# Reading a nanobody interface, one side chain at a time

Let's begin with a phenylalanine. It sits in a loop of our target, a DUF1905 domain-containing protein from Erythrobacteraceae, with a glycine on either side. Our binder, a nanobody, meets both this loop and the neighbouring strands.

Here is the target: MQGEVVSVTGELLGWRNDAGMLATYLKITGEAAQDISAHELHARITSGKRRGFGSVKVEARIGESSWTTSVFPQDEGWFLPVKAAVRRAEALEEGTTTSAEITLL

And here is the starting nanobody: QVQLVESGGGLVQPGGSLRLSCAASGSILRFLAVGWYRQAPGEQRESVASMTRLGEINYADSVKGRFTISRDNAKNTVALQMNSLKPEDTAVYYCHAVEPLDTGLEHYWGQGTQVTVSS

Predicted starting complex, target first:
Amino acid sequence: MQGEVVSVTGELLGWRNDAGMLATYLKITGEAAQDISAHELHARITSGKRRGFGSVKVEARIGESSWTTSVFPQDEGWFLPVKAAVRRAEALEEGTTTSAEITLL
Amino acid sequence: QVQLVESGGGLVQPGGSLRLSCAASGSILRFLAVGWYRQAPGEQRESVASMTRLGEINYADSVKGRFTISRDNAKNTVALQMNSLKPEDTAVYYCHAVEPLDTGLEHYWGQGTQVTVSS
Repeated sequence: MQGEVVSVTGELLGWRNDAGMLATYLKITGEAAQDISAHELHARITSGKRRGFGSVKVEARIGESSWTTSVFPQDEGWFLPVKAAVRRAEALEEGTTTSAEITLL
Repeated sequence: QVQLVESGGGLVQPGGSLRLSCAASGSILRFLAVGWYRQAPGEQRESVASMTRLGEINYADSVKGRFTISRDNAKNTVALQMNSLKPEDTAVYYCHAVEPLDTGLEHYWGQGTQVTVSS
């Protein structure tokens, strides 16, 4: 279970706070989402506990950038926050289509 | 520095209701997720109810149908309406929020508010 890798390709979506600061994320749907959900269920059954917000800890990679974060549930799928430091390093903007490799931890 | 302040805890009889409120020192629209945890004596902290910025709401199985999480963006508060309270709901309840920062996700916790359900 630990070390399973799923791949996501999609549009970088976002929202802005009252100060105009941008937070971005990738939606995870389909088979990748099913794999994450199966991992979450197995971890919960094994540990007897649900992580906060129903999240799953991951290591994400986009281009040359890797970082540790969490994916969060949304409808029947998940979403991956993509921090501003990674956006700058990989020249990503809101609306850019990009690919991420997500290692389930 | 973000601060979260809980209120609304107290002593209530079984079957009663309480409404918890969590006031944020700034806009709650900055948070990716907000929610409530609880911890009873001798137990580990557990997630009770949560809401993401994108609108996903989650409840612990033990509280579904009895508790309702909501937020008021204008007042920058998150509320937990607790109905049909049971002795097993007795715990310290914590407000919890996650903010996406330039360097990663930042977690904030309130001080906790005691809820006691007893005859």

We number sequentially along each chain, without an antibody numbering scheme. Every structure here is a computed prediction, and every outcome a computed assessment of its interface; nothing is measured.

Our phenylalanine is target F53, initially met by binder A33, S50, H96 and V98. The strands offer more aromatics: target W15, Y25, F72 and F79. Each round makes substitutions in the nanobody and compares the result with the baseline, the best design so far.

## Round 1: R53Q

R53Q, in CDR2, comes out far behind in the prediction. The binder's arginine lies against target W15, and with glutamine the nanobody has no reliable placement. Arginine's flat, positive tip suits an aromatic ring, and a shorter, neutral side chain may be a poor stand-in.

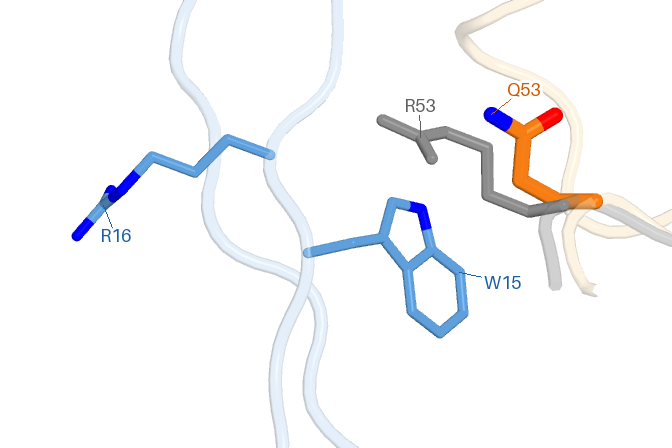
R53Q near target W15 and R16, with the old side chain gray, the new one orange and target residues blue. Throughout, dashed lines are the polar contacts of just the one model drawn; the text follows the consensus of the predictions, so the two can differ.

## Round 2: L29V and R53S

Pairing L29V in CDR1 with R53S also leaves us far behind. Binder L29 only grazes target W15, N17 and D18, while serine removes the arginine's reach toward W15. The binding mode becomes uncertain. Losing arginine is the natural suspect, though we cannot separate the substitutions.

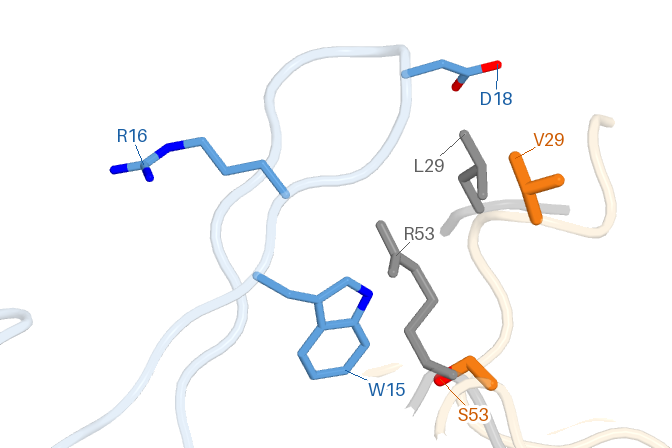
L29V and R53S near target W15, R16 and D18.

## Round 3: E56V and V98I

The prediction puts E56V with V98I far behind. In CDR2, E56 rests on target P73 and Q74 and hydrogen-bonds to the backbone of D75; in CDR3, V98 touches target F53. The variant finds no convincing pose. Valine may be too short, isoleucine too bulky, or both.

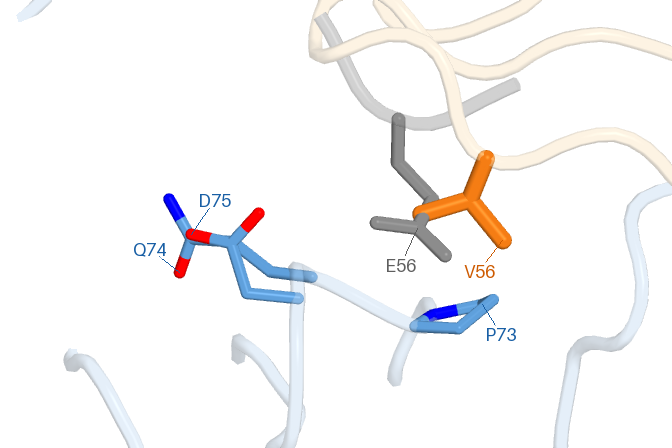
E56V beside target P73, Q74 and D75.

## Round 4: L105E

L105E falls far behind. This CDR3 leucine covers target F72 and P81, and with glutamate the complex is no longer modelled with confidence. A charge against that nonpolar patch probably gives up water without finding a partner.

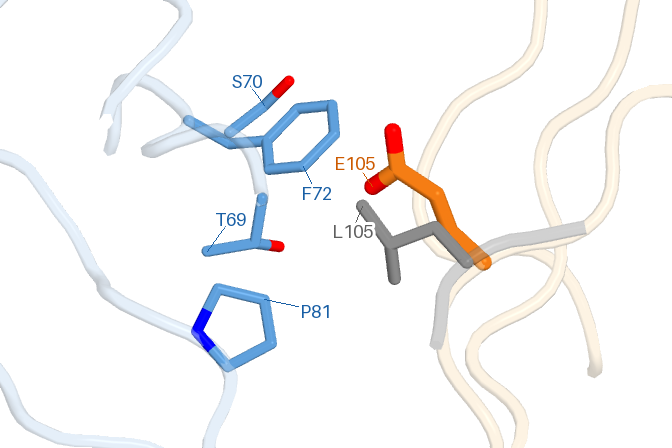
L105E near target T69, S70, F72 and P81.

## Round 5: R53Y

R53Y comes out behind, though by less than the earlier substitutions here. Tyrosine could in principle stack on target W15, yet no dependable pose emerges. A ring apparently cannot replace arginine's combination of length and charge.

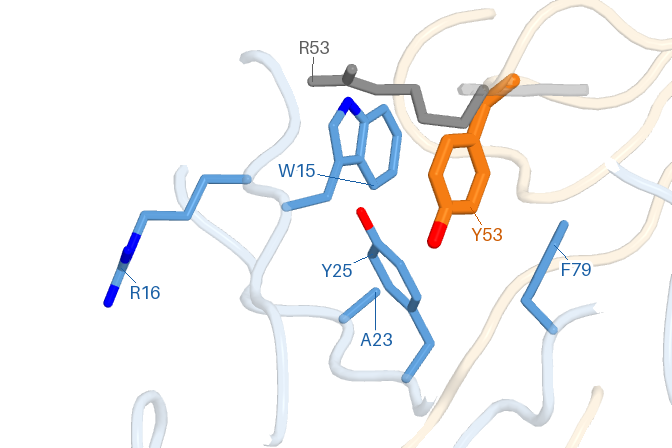
R53Y near target W15, Y25 and F79.

## Round 6: L101W

With L101W, in CDR3, the design lands behind. Leucine merely brushes target K83, whereas tryptophan settles against target M21. That sounds like useful hydrophobic packing, so the contacts don't explain the setback.

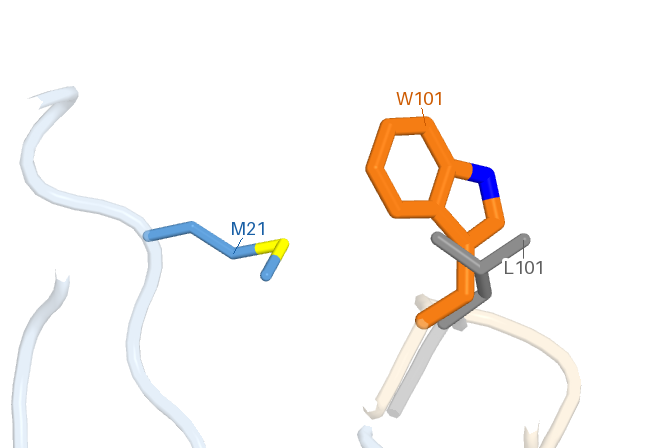
L101W beside target M21.

## Round 7: E56Y

E56Y comes out ahead in the prediction. Tyrosine keeps the packing on target P73 and Q74, gives up the backbone hydrogen bond to D75, and removes a negative charge close to that aspartate. Nearby, binder T52 now rests on P73 and hydrogen-bonds to its backbone, while binder A33 reaches target F72.

Relief of repulsion may help, but valine also removed the charge in round 3, albeit with a companion substitution. A broad ring against proline could matter too. E56Y enters the baseline.

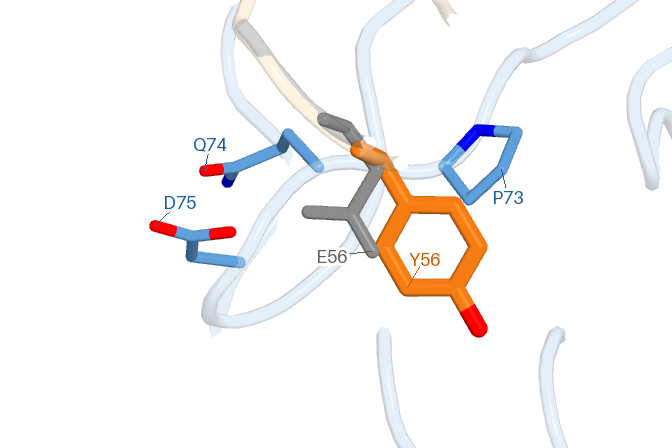
E56Y beside target P73, Q74 and D75.

## Round 8: A33Y

A33Y, in CDR1, drops far behind. Alanine's methyl group sits against target F53 and F72, and tyrosine leaves the nanobody without a trustworthy position. There is probably no room for another ring there.

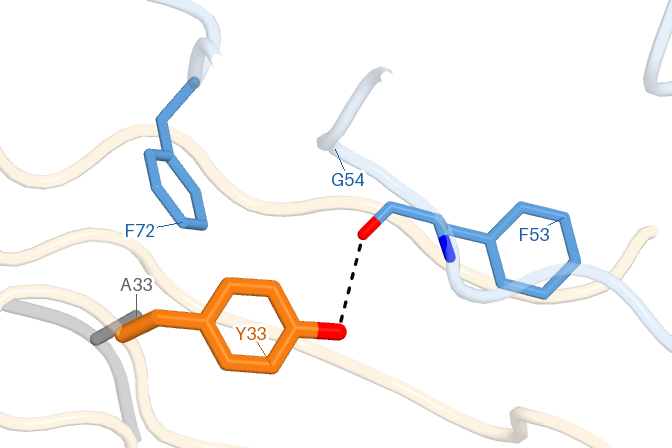
A33Y near target F53, G54 and F72.

## Round 9: R30Q and A33Y

Combining R30Q with A33Y again finishes far behind. Binder R30, in CDR1, only skims target N17, and swapping it does not restore a credible pose. Tyrosine's presumed crowding at target F53 and F72 could suffice, so we learn little about R30.

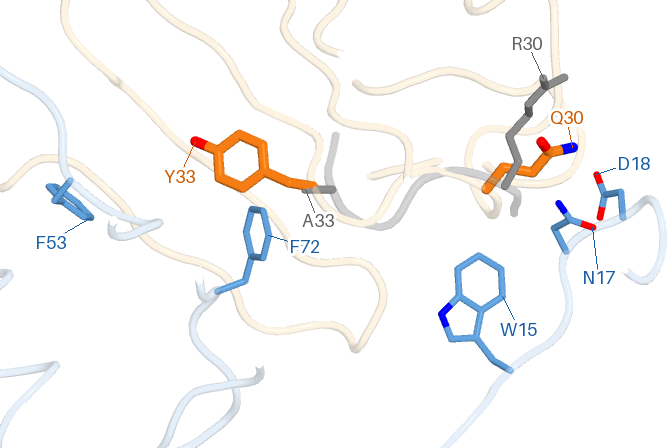
R30Q and A33Y near target W15, N17, F53 and F72.

## Round 10: L29S and S50F

L29S with S50F moves far ahead. Position 29 stays marginal, grazing target W15 and D18. At CDR2 position 50, a phenylalanine now meets target F53 in place of little serine. Framework Y37 leaves target G52 and shifts its hydrogen bond to the backbone of F53, and target F72 trades contact with binder A33 for V98.

Ring-on-ring packing is the appealing explanation, but neither substitution is tested alone. Both join the baseline.

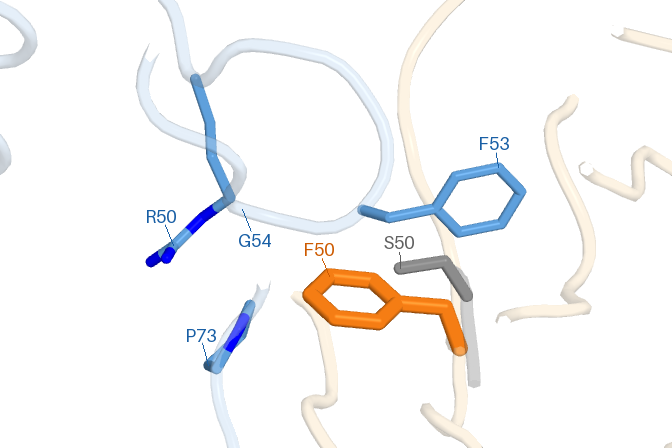
S50F near target R50, F53, G54 and P73.

## Round 11: N58Q

The prediction places N58Q behind. This CDR2 asparagine hardly reaches target R50, while the longer glutamine lies against target F53. Perhaps a polar amide is unwelcome there, but the contacts give no clear reason.

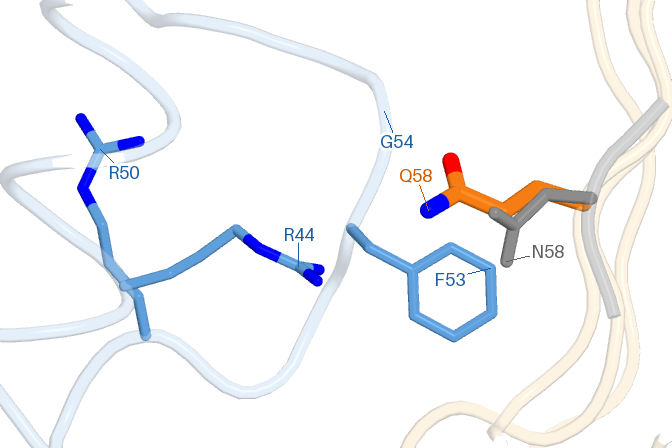
N58Q near target R44, R50, F53 and G54.

## Round 12: F31G

F31G ends up far behind. This CDR1 phenylalanine has no consistent contact with the target, yet glycine leaves the binding mode unresolved. The ring may support the loop from within, holding neighbours L32 and A33 in place, while glycine adds flexibility.

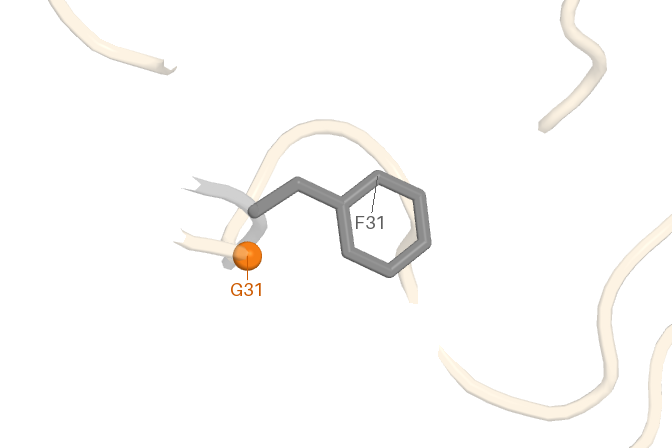
F31G, with no target residue close enough to be drawn.

## Round 13: L32N and L105M

Together, L32N and L105M come out far behind. In CDR1, L32 spans target W15, F72, F79 and P81; asparagine retains only F72 and P81. Methionine preserves the contacts of L105 with those same residues. Binder A33 regains F72, but binder P100 loses target W15 and A23. A polar group amid aromatics seems the likelier problem, although methionine may contribute.

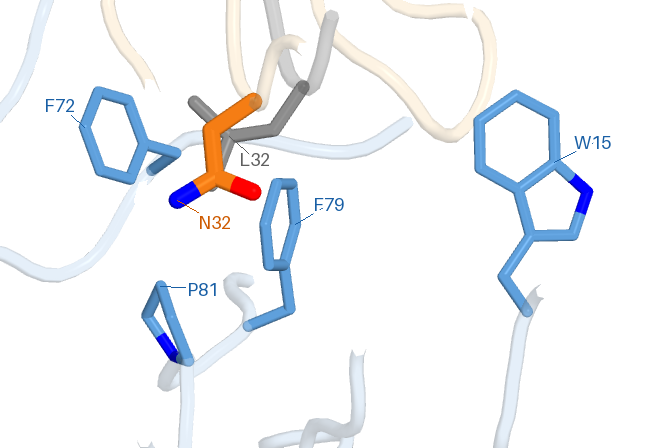
L32N among target W15, F72, F79 and P81.

## Round 14: V98Y and L105F

Two CDR3 substitutions, V98Y and L105F, trail far behind. Tyrosine still touches target F53 and F72, but phenylalanine leaves F72 and P81 for target T69. Binder Y37 loses its hydrogen bond, and binder T52 loses contact with target F79. Either ring, or both, may be prying the interface out of register.

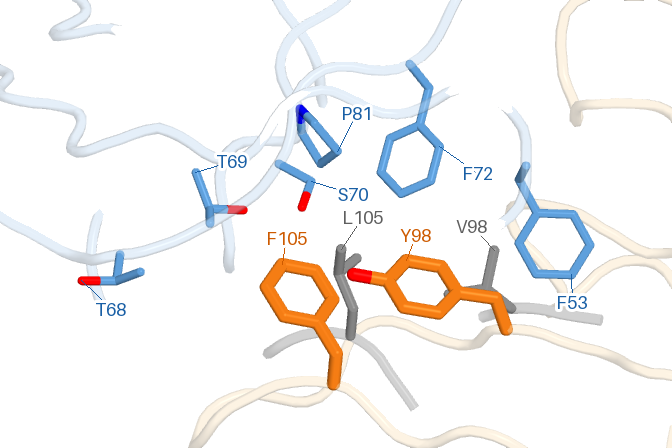
V98Y and L105F near target F53, T69, F72 and P81.

## Round 15: P100L

P100L pulls ahead in the prediction. The CDR3 proline touches target W15 and A23; leucine gives up W15, keeps A23 and reaches P81 and K83. Its branched side chain plausibly fits this nonpolar edge better, and removing proline may also free the backbone. We carry P100L into the baseline.

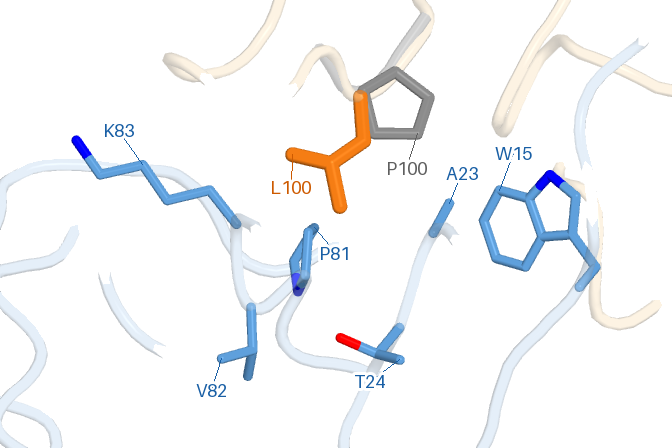
P100L near target W15, A23, P81 and K83.

## Round 16: Y56F

Y56F comes out level with the baseline. Phenylalanine rests on target P73 and Q74 just as tyrosine does, suggesting that the ring does the work and the hydroxyl adds little. We keep tyrosine.

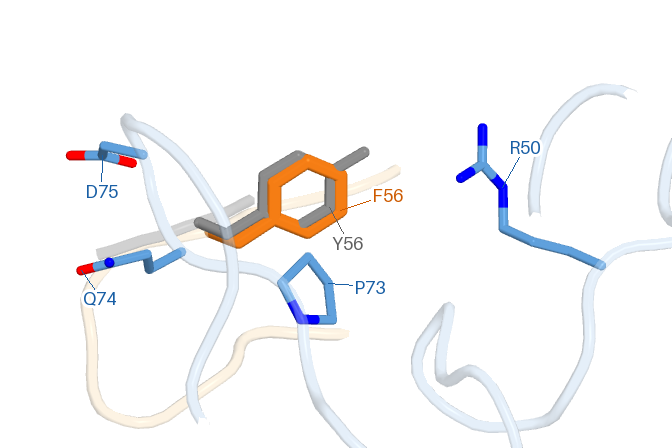
Y56F beside target P73, Q74 and D75.

## Round 17: L54A

Trimming CDR2 with L54A puts the design behind. Leucine reaches target Y25, K27, Q74 and F79, and alanine keeps only Q74 and F79. Binder S29 gains a hydrogen bond to the backbone of target D18, but binder L32, L100 and D102 lose target F72, A23 and A84, respectively. Leucine's reach seems to help seat the whole interface.

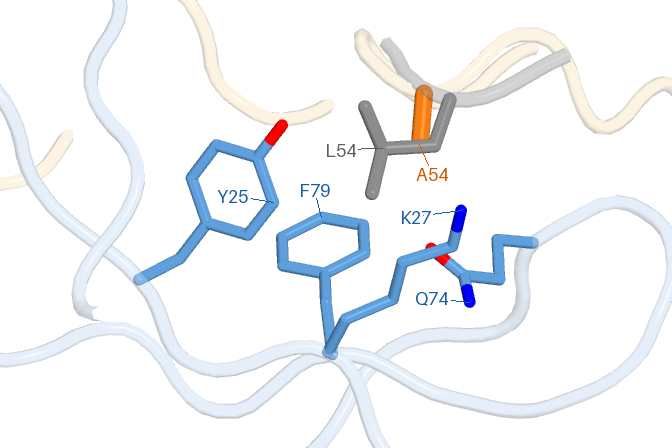
L54A near target Y25, K27, Q74 and F79.

## Round 18: L32F and F50V

The pair L32F and F50V falls far behind. Binder F32 keeps target W15, F79 and P81 but misses F72, which binder A33 picks up. Binder F50 lies against target R50 and F53, whereas valine makes no lasting contact. Binder T52 also lets go of target P73. Losing the ring at 50 plausibly hurts, though the extra bulk at 32 may share the blame.

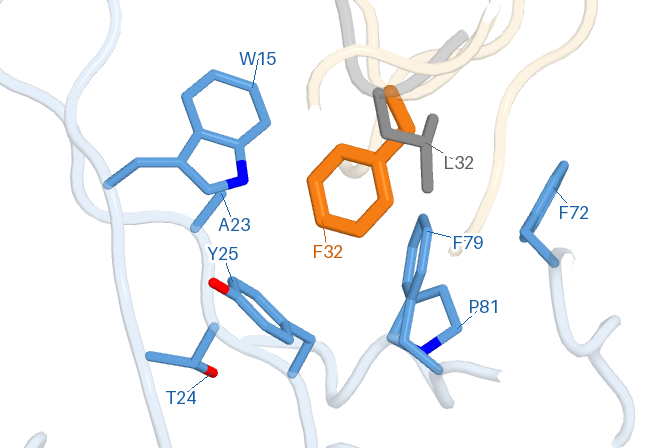
L32F among target W15, F72, F79 and P81.

## Round 19: G55L and H107F

G55L with H107F finishes about even. In CDR2, leucine only grazes target D75, as glycine does. In CDR3, phenylalanine turns histidine's glancing contact with target F53 into packing, without a net predicted benefit. The baseline stands.

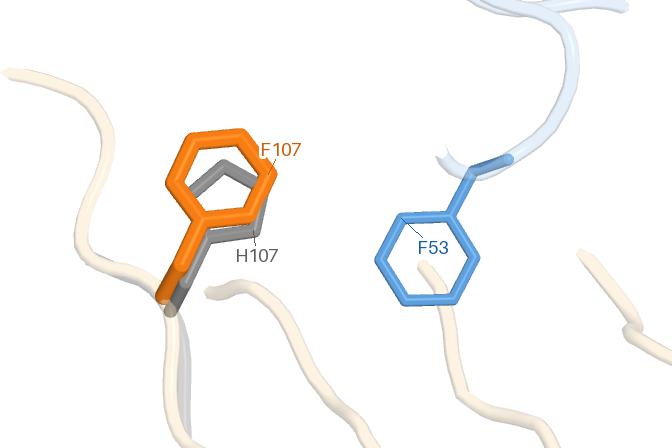
H107F beside target F53.

## What this target wants

The best design carries L29S, S50F, E56Y and P100L. It comes out far ahead of the start, with a confidently predicted interface.

Here is its sequence: QVQLVESGGGLVQPGGSLRLSCAASGSISRFLAVGWYRQAPGEQRESVAFMTRLGYINYADSVKGRFTISRDNAKNTVALQMNSLKPEDTAVYYCHAVELLDTGLEHYWGQGTQVTVSS

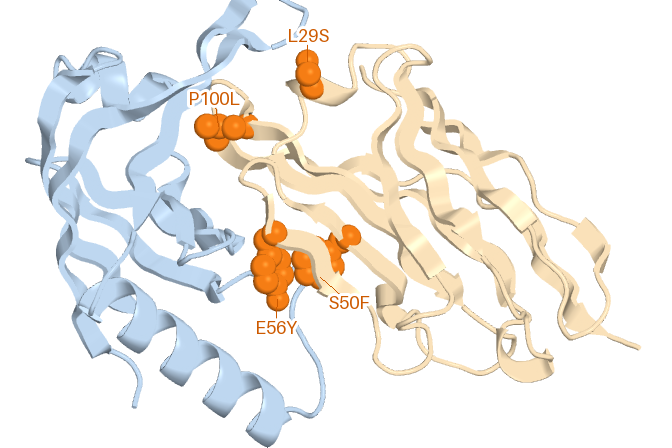
The final complex, with the target pale blue, the binder pale orange and side chains that differ from the start as orange spheres.

The predictions favor aliphatic side chains over the target's strands: binder L32 amid W15, F72, F79 and P81, binder L105 on F72 and P81, binder L54 toward Y25 and F79, and binder L100 along A23, P81 and K83. Opposite target W15, they favor arginine at binder position 53.

Around target F53, they favor a ring at binder position 50, with compact A33 and V98 alongside. Against target P73 and Q74, they favor tyrosine or phenylalanine at 56. Hydrogen bonds complete the modelled interface, joining binder Y37 and T52 to the target's backbone, and binder S27, D102 and T103 to target D18, A85 and K83.

The predictions argue against a charge at 105, a large ring at 33, shortening L54, or replacing F31 with glycine. From paired substitutions, they also caution against polarity at 32 and extra bulk at 32, 98 or 105. Above all, they favor side chains that fit the available space, since an added contact alone does not reliably put a design ahead.